# Substitutions in a minibinder against HypA

A phenylalanine sits in a loop of HypA, just ahead of a β-strand that runs beside a helix, and this stretch of surface is the site addressed here. HypA is a bacterial nickel metallochaperone involved in hydrogenase maturation.

Target sequence: MHEAKLVGDLVSEVEKVALANAAGHVERIRIEIGALSHVMPETLKGHFEILAQGSPAQDAHLDITKSDDHTAKDAFDVRLVSIVVGSAW

Starting binder, 92 residues: SKEIKIEPKSLEDQVNLETKDENGKPELIVIRVDEDTKKVIIRIADLSPKDEILSYIDYELTYEEAKEKVKTFPEDVRKEAEKWLEKNKKKL

The two are predicted to dock like this:
Amino acid sequence: MHEAKLVGDLVSEVEKVALANAAGHVERIRIEIGALSHVMPETLKGHFEILAQGSPAQDAHLDITKSDDHTAKDAFDVRLVSIVVGSAW
Amino acid sequence: SKEIKIEPKSLEDQVNLETKDENGKPELIVIRVDEDTKKVIIRIADLSPKDEILSYIDYELTYEEAKEKVKTFPEDVRKEAEKWLEKNKKKL
């Protein structure tokens, strides 16, 4: 399932970034969906709820923005933009 | 809370091929597989000199149709497109 693989890769990348920054949990994940992408936010959220269980990304808020820039070279894409983690120390 | 900004990283399982059409105009060719419909999606976009999408056409093709379509690609990207398509045949 294409969206499940996409979300699995998302969770893996989030975990990598969180670990590199000494964070044990992620509060928010910011995703941008390109203006010409066929990916639907609700489908991502459904897969994320399942695939993030047991990871630093579990229970993180999935903040999804659909771009309206149809001319951007990345308009066909879905991109991880940032994560918000708890403060270190 | 701390926000960690990430270098843009594509999450899509696709190949993006930048090239020029037969008239030397910049174009972007994107190939992906739609596993729900079992079709290959080939998007051919015309680009401005500033790498902006001016227009695009989507082709929804069977695997065999996609193999034939790839033969029409500019020579500099044809082999890469063929390899990607073969690698992803199992999704069809």

Nothing here is measured in a lab: every structure and every outcome is computed.

At the start, the binder's first strand pairs with the target's Val81 to Val85, its Leu11 rests against target Leu6, Leu10 and Val78, and several of its side chains gather around target Phe76 and Lys73. Each variant is made from the working design, the best so far, and replaces it only if predicted to bind better.

## K2R+I6F+T37E+R43Y

Does this variant represent an improvement in predicted binding? Yes, a large one, and it becomes the working design.

On the binder's first strand, Arg2 keeps the backbone hydrogen bond to target Val85 and adds packing there. Phe6 covers target Val17, Leu80, Val81 and Ser82 as isoleucine does, though without the backbone bond to Val81 in this model. Binder Tyr43 still meets target Phe76 but gives up arginine's hydrogen bond to the Leu36 backbone, while position 37 has no steady contact either way. Aromatic rings plausibly suit these nonpolar patches, but no single substitution can take the credit.

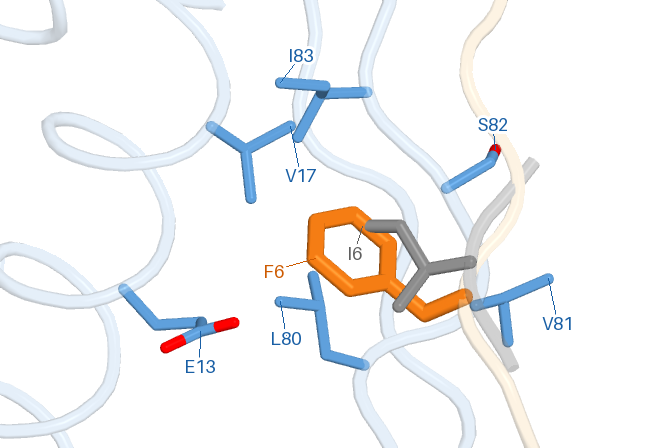
Close-up of I6F, old side chain gray and new one orange, with target residues including Val17, Leu80 and Ile83 in blue. Throughout, dashed lines are the polar contacts of just the one model drawn; the text follows the consensus of the predictions, so the two can differ.

## F6D+D51H

Would F6D+D51H tighten or loosen the modelled grip on the target? Loosen it greatly, and no reliable pose emerges.

Aspartate replaces the binder ring lying against target Val17 and Leu80, where burying a charge should be costly. Histidine removes the negative charge that binder loop residue Asp51 pairs with target Lys73. Either could be responsible.

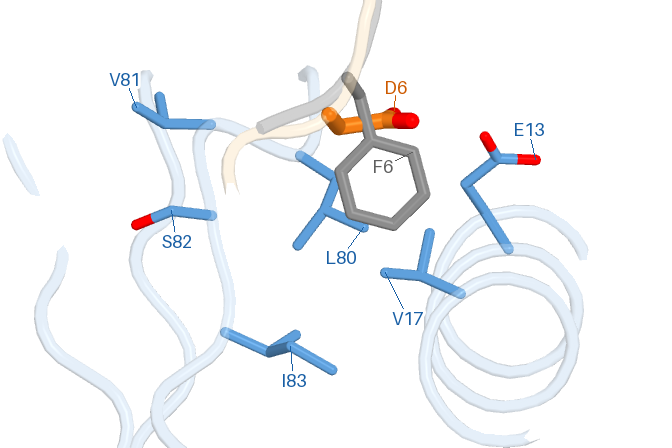
F6D, shown with target Glu13, Val17 and Leu80 to Ile83.

## Q14Y+I53E

Is this variant predicted to bind worse than the working design? Yes, worse.

Tyr14, on the binder's second strand, packs and hydrogen-bonds with target Asp77, which glutamine only grazes. But binder Ile53 nestles against target Thr71, Ala72, Lys73 and Phe76, with a backbone bond to Thr71, and glutamate holds none of this. Losing that hydrophobic anchor probably outweighs the new bond.

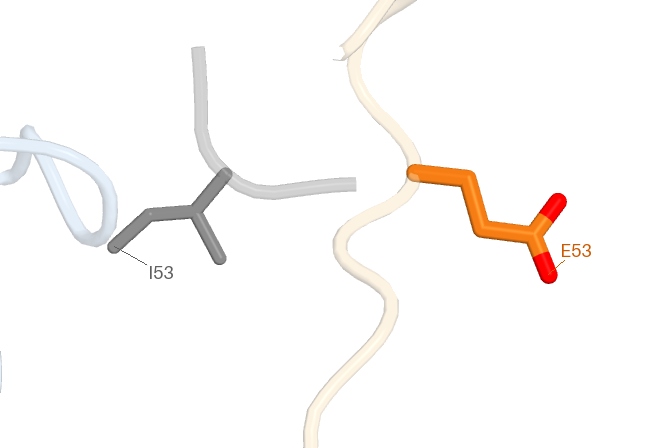
I53E, with the old binder laid onto the new pose and no target residue near enough to draw.

## N16R

True or false: N16R strengthens predicted binding. False; it becomes much weaker, and the model cannot place the binder with confidence.

Asn16, on the binder's second strand, has no steady target contact here, so lost contacts do not explain the result. A long, positive arginine may fit poorly near target Lys73.

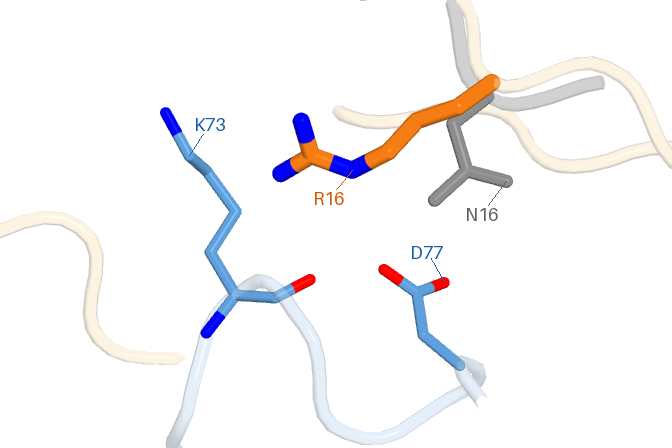
N16R laid onto the earlier design's pose, beside target Lys73 and Asp77.

## I4T+F6G

Does I4T+F6G make the binder stick better in the model? No, far worse, with no trustworthy pose.

Binder Ile4 packs against target Val17, Asn21, Ile83 and Val85, and Phe6 continues that hydrophobic face. Threonine is smaller and more polar, while glycine has no side chain and tends to destabilize strands. Together they likely strip away the packing that supports the strand pairing.

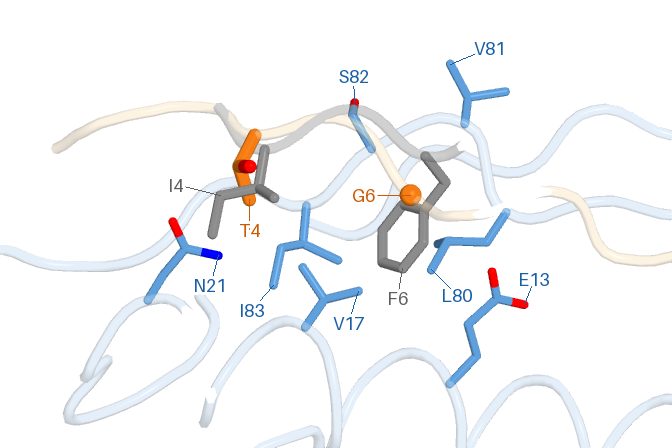
I4T+F6G, with target Val17, Asn21 and Leu80 to Ile83 among the residues drawn.

## E3Y+L11F+R32T+I53E

Is this variant likely to hurt the interaction? Yes, the prediction is much worse.

Binder Tyr3 loses glutamate's salt bridge to target Arg30, its hydrogen bond to Ser82 and its packing on Val84. Binder Phe11 reaches toward target Asp9 and Glu13 but leaves the Val78 and Arg79 packing. Glu53 again lets go of the target loop, and the bridge from binder Asp51 to target Lys73 disappears. Binder position 32 has no steady contact before or after. The damage may well be shared.

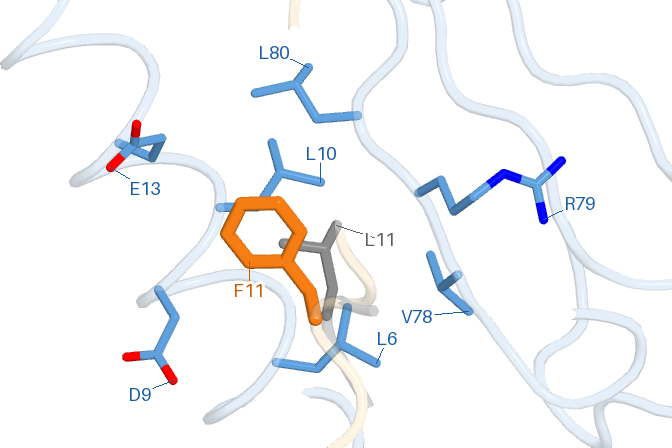
L11F among target Leu6, Asp9, Leu10, Glu13 and Val78 to Leu80.

## Q14N+N16Q+V30A+E52D

Do these substitutions improve predicted binding? No, they cause a large regression.

Binder Asn14 stays marginal, Gln16 gains a hydrogen bond to the target's Ala72 backbone, and Ala30 packs against target Phe76, which valine only brushes. Meanwhile, shortening binder Glu52 loses target Thr71, and binder Glu18 and Leu47 stop packing against target Lys73. These mixed changes do not readily explain so steep a fall.

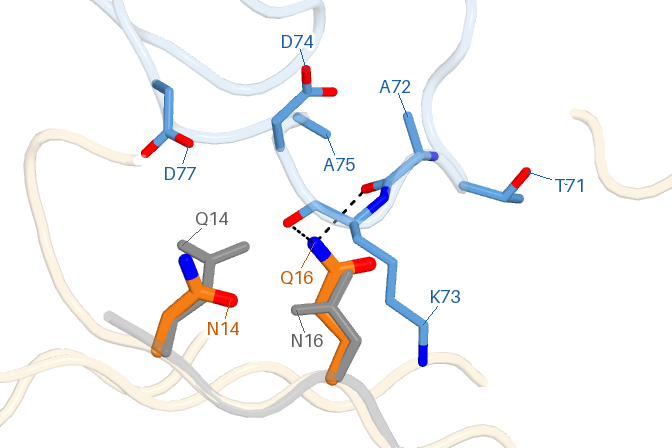
N16Q+Q14N, with the old binder laid onto the new pose, near target residues including Ala72, Lys73 and Asp77.

## K9G

Would K9G tighten or loosen the predicted grip? Tighten it, so Gly9 joins the working design.

Neither lysine nor glycine at this binder loop position does more than skim the target. Next door, however, binder Ser10 gains a hydrogen bond to the backbone of target Val78, although binder Pro8, Glu12 and Leu47 each lose some packing. Glycine's flexibility may let the loop settle against the target strand.

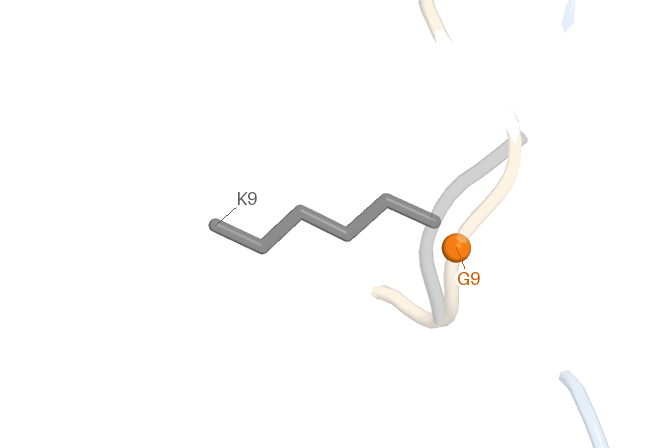
K9G, with no target residue close enough to be drawn.

## N16R alongside Gly9

Is N16R worse than the new working design in predicted binding? Yes, far worse, again without a dependable pose.

Binder Asn16 now hydrogen-bonds to target Asp77. Arginine might seem a natural partner for an aspartate, but it fails whether or not asparagine makes that bond, suggesting that its size or charge is the trouble.

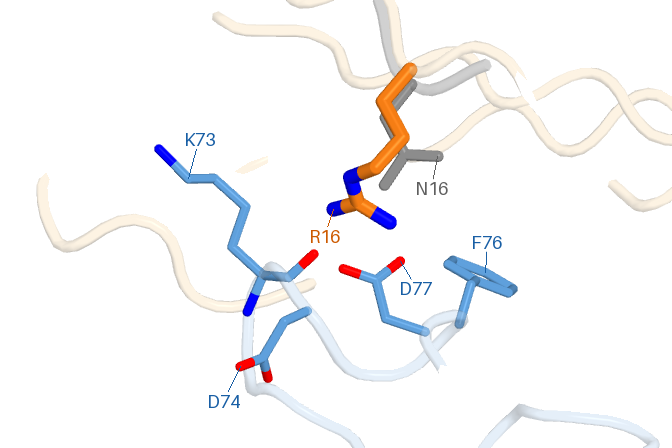
N16R laid onto the earlier design's pose, with target Lys73, Asp74, Phe76 and Asp77.

## E18D+E35H

True or false: E18D+E35H strengthens predicted binding. True, and both substitutions are carried forward.

Asp18, on the binder's second strand, keeps the salt bridge to target Lys73 while shedding glutamate's packing there. Binder loop residue His35 packs against target Lys5, where glutamate has no steady contact. Binder Asp13 also bridges to that lysine, despite coming near the like charge of target Asp9, and binder Asp36 meets target His2. Binder Val30 slips off target Phe76. A firmer hold on the target's first helix may explain the gain, though neither substitution is tested alone.

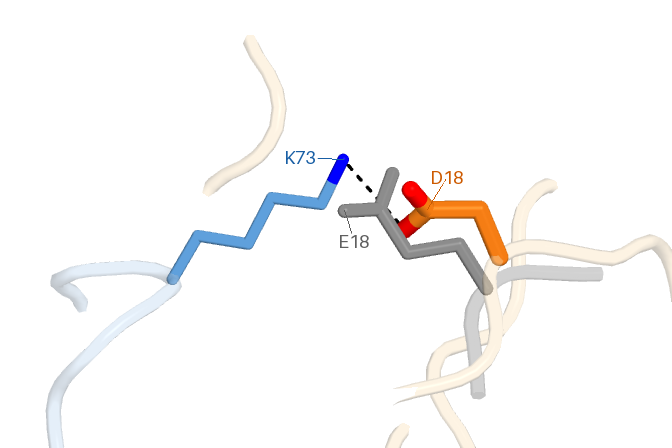
E18D beside target Lys73.

## E3D+S10A

Does E3D+S10A help the binder stick, as modelled? No, it makes binding much worse.

Binder Asp3 still bridges to target Arg30 but no longer reaches Ser82 or Val84. Binder Ala10 stays against target Asp77 but lacks serine's hydrogen bond to the Val78 backbone. A new bond from binder Ser1 to target Glu27 does not compensate. Keeping the charge seems insufficient when reach and a hydroxyl are lost together.

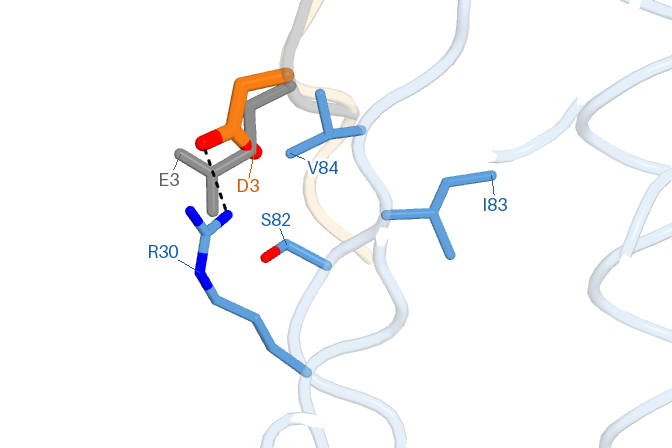
E3D with target Arg30, Ser82, Ile83 and Val84.

## L47E

Is L47E likely to hurt the interaction? Yes, predicted binding is worse.

Both side chains, on the binder's fourth strand, only graze target Lys73, and glutamate forms no salt bridge with it. Binder Leu28 and Val30 even gain packing on target Phe76. The contacts leave the loss unexplained; leucine may help support the binder's own fold.

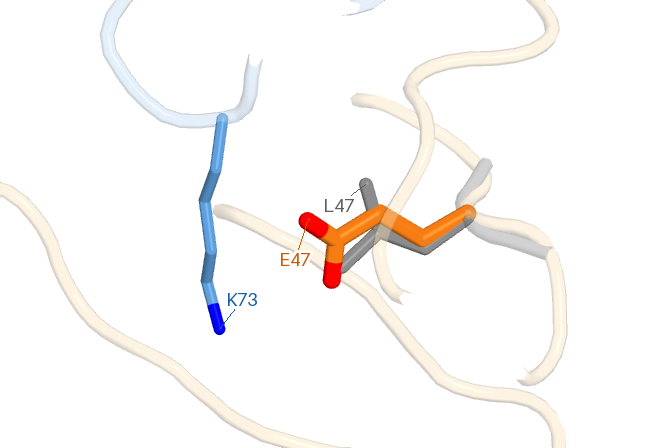
L47E next to target Lys73.

## R2M+S10A+L11S+E12D

Does this variant represent a predicted improvement? No, a large regression, with no reliable placement.

In the working design, Arg2 bonds to the backbones of target Asn21 and Val85, Ser10 to that of Val78, and Glu12 to target His2. Binder Leu11 fills the patch formed by target Leu6, Leu10, Val78 and Leu80. Shrinking it to polar serine is a plausible cause, but the other substitutions put hydrogen bonds at risk too.

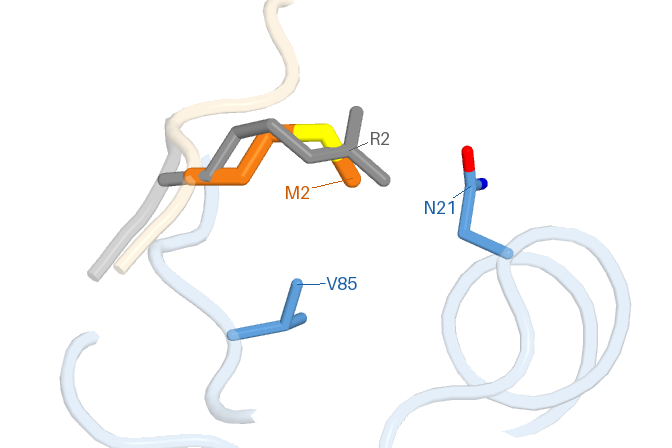
R2M with target Asn21 and Val85.

## L11V+Y43E+I53H+Y56L

Would these substitutions tighten or loosen the modelled grip? Loosen it sharply, leaving the pose uncertain.

Binder Tyr43, Ile53 and Tyr56 all press against target Phe76, with Tyr56 also covering Leu36. They become a charged, a polar and a smaller side chain, while valine shortens the binder's reach at position 11. Two hydrophobic patches are probably weakened at once.

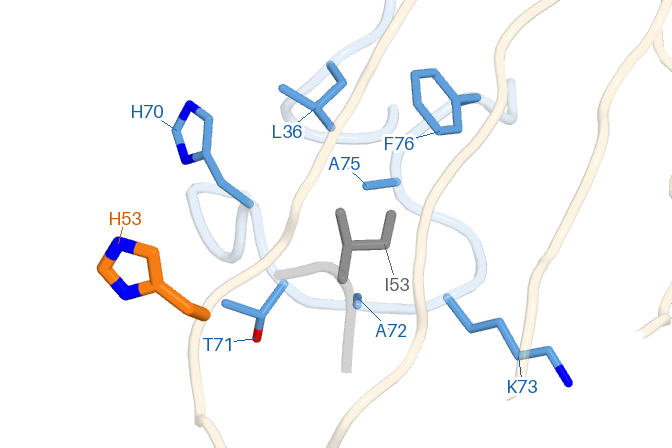
I53H laid onto the earlier design's pose, with target residues including Thr71, Ala72, Lys73 and Phe76.

## I4A+K5G+D13Y+D51F

Is this variant predicted to be worse than the working design? Yes, far worse, and no convincing complex forms.

Alanine trims binder Ile4 back from target Val17, Ile83 and Val85. Binder Lys5 has little target contact, but glycine there may loosen the strand. Aromatic rings replace binder Asp13 and Asp51, removing the charges that pair with target Lys5 and Lys73. These effects cannot be separated.

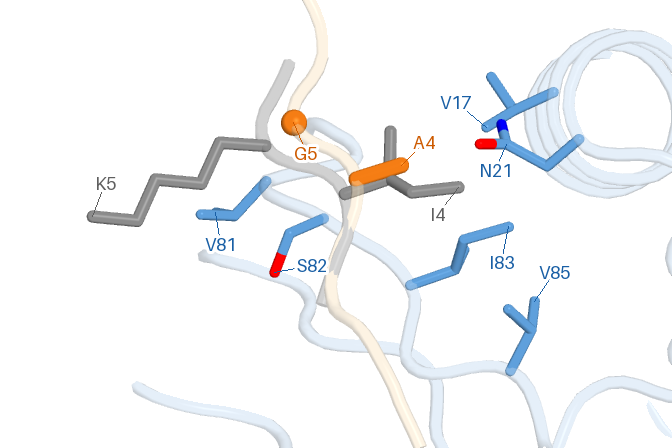
I4A+K5G, with target Val17, Asn21, Ile83 and Val85 among the residues shown.

## E3R+N16V

True or false: E3R+N16V strengthens predicted binding. False; it is much weaker, with no settled pose.

Binder Arg3 would face target Arg30 with a like charge in place of a salt bridge. Binder Val16 has no side-chain group to replace asparagine's hydrogen bond to target Asp77. Both probably spoil a polar match.

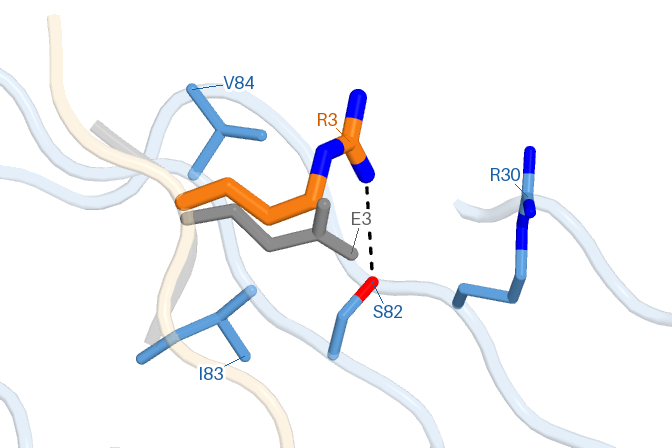
E3R with target Arg30 and Ser82 to Val84.

## E52S

Does E52S make the binder stick better? No, predicted binding stays roughly where it is, and the working design keeps Glu52.

Serine in this binder loop only brushes target Thr71, which glutamate packs against, and binder Ser1 gains a hydrogen bond to target Glu27. The Thr71 packing from this position appears dispensable.

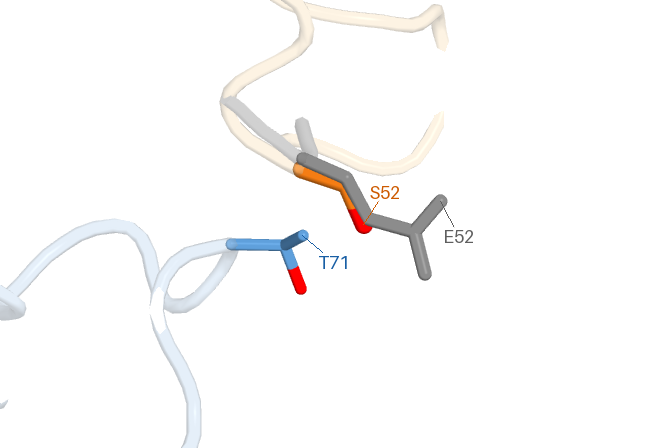
E52S beside target Thr71.

## G9A+L11E+E52K+I53A

Is this variant likely to hurt the interaction? Yes, severely in the prediction, and the binder shifts position.

None of the substituted residues holds a steady target contact. Binder Glu11 abandons the leucine-rich patch, Ala53 loses target Thr71, Ala72 and Phe76, and neighboring Ser10 loses its bond to target Val78. New contacts from binder Gln14 to target Lys73 do not make up for it. Losing both hydrophobic anchors likely matters most, though Ala9 and Lys52 may contribute.

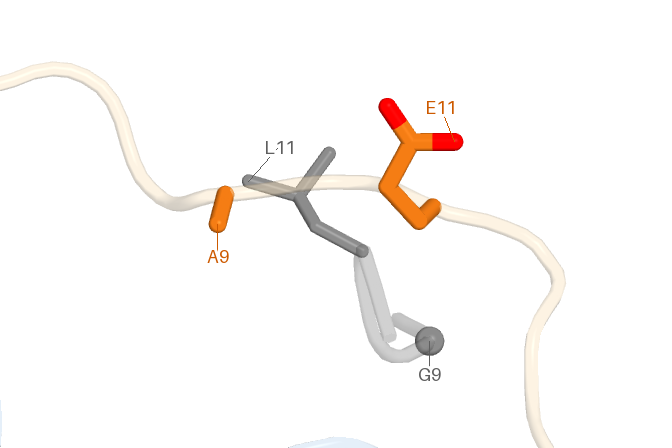
L11E+G9A, with the old binder laid onto the new pose and no target residue within drawing range.

## E3R+F6L+L11F+E52S

Does this variant improve predicted binding? No, it is a large regression.

Binder Arg3 keeps target Ser82 and Val84 but loses the Arg30 salt bridge. Binder Leu6 retains the backbone bond to target Val81, yet misses Glu13 and Ile83, which Phe6 reaches in the working design. Binder Phe11 again trades Val78 packing for target Asp9 and Glu13, and binder His35 and Asp36 lose packing on the target's first helix. Ser52 only skims target Thr71, but is neutral alone, so the other substitutions are the likelier causes.

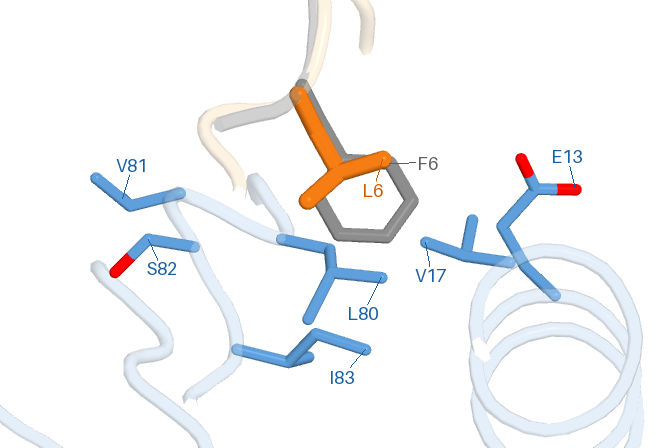
F6L with target Glu13, Val17 and Leu80 to Ile83.

## What HypA wants from a binder

The best design overall carries K2R+I6F+K9G+E18D+E35H+T37E+R43Y. It is predicted to bind far better than the start, with a confidently modelled interface.

Final sequence: SREIKFEPGSLEDQVNLDTKDENGKPELIVIRVDHDEKKVIIYIADLSPKDEILSYIDYELTYEEAKEKVKTFPEDVRKEAEKWLEKNKKKL

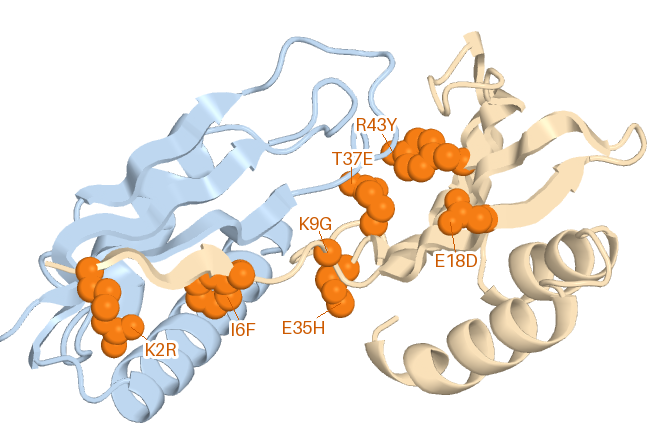
The whole final complex, target pale blue and binder pale orange, with side chains that differ from the start as orange spheres.

The predictions favor a binder strand paired with target Val81 to Val85, with substantial hydrophobic side chains, Ile4 and Phe6, facing target Val17 and Ile83. They favor leucine at binder position 11 for the patch around target Leu6, Leu10 and Val78, and nonpolar or aromatic side chains, Tyr43, Ile53 and Tyr56, around target Phe76. Much of this evidence comes from combined substitutions, so individual roles remain inferences.

Around these anchors, the favored binder offers acids to the target's positive residues: Glu3 to Arg30, Asp13 to Lys5, and Asp18 and Asp51 to Lys73. Its Gly9 and Ser10 suit the turn past target Val78, Asn16 meets target Asp77, and His35 rests against target Lys5. Position 52 tolerates serine.

The predictions weigh against shrinking or charging the hydrophobic anchors, phenylalanine at binder position 11, and replacing Glu3. Arginine at binder position 16 and glutamate at 47 are each disfavored on their own, even though an oppositely charged target residue lies nearby.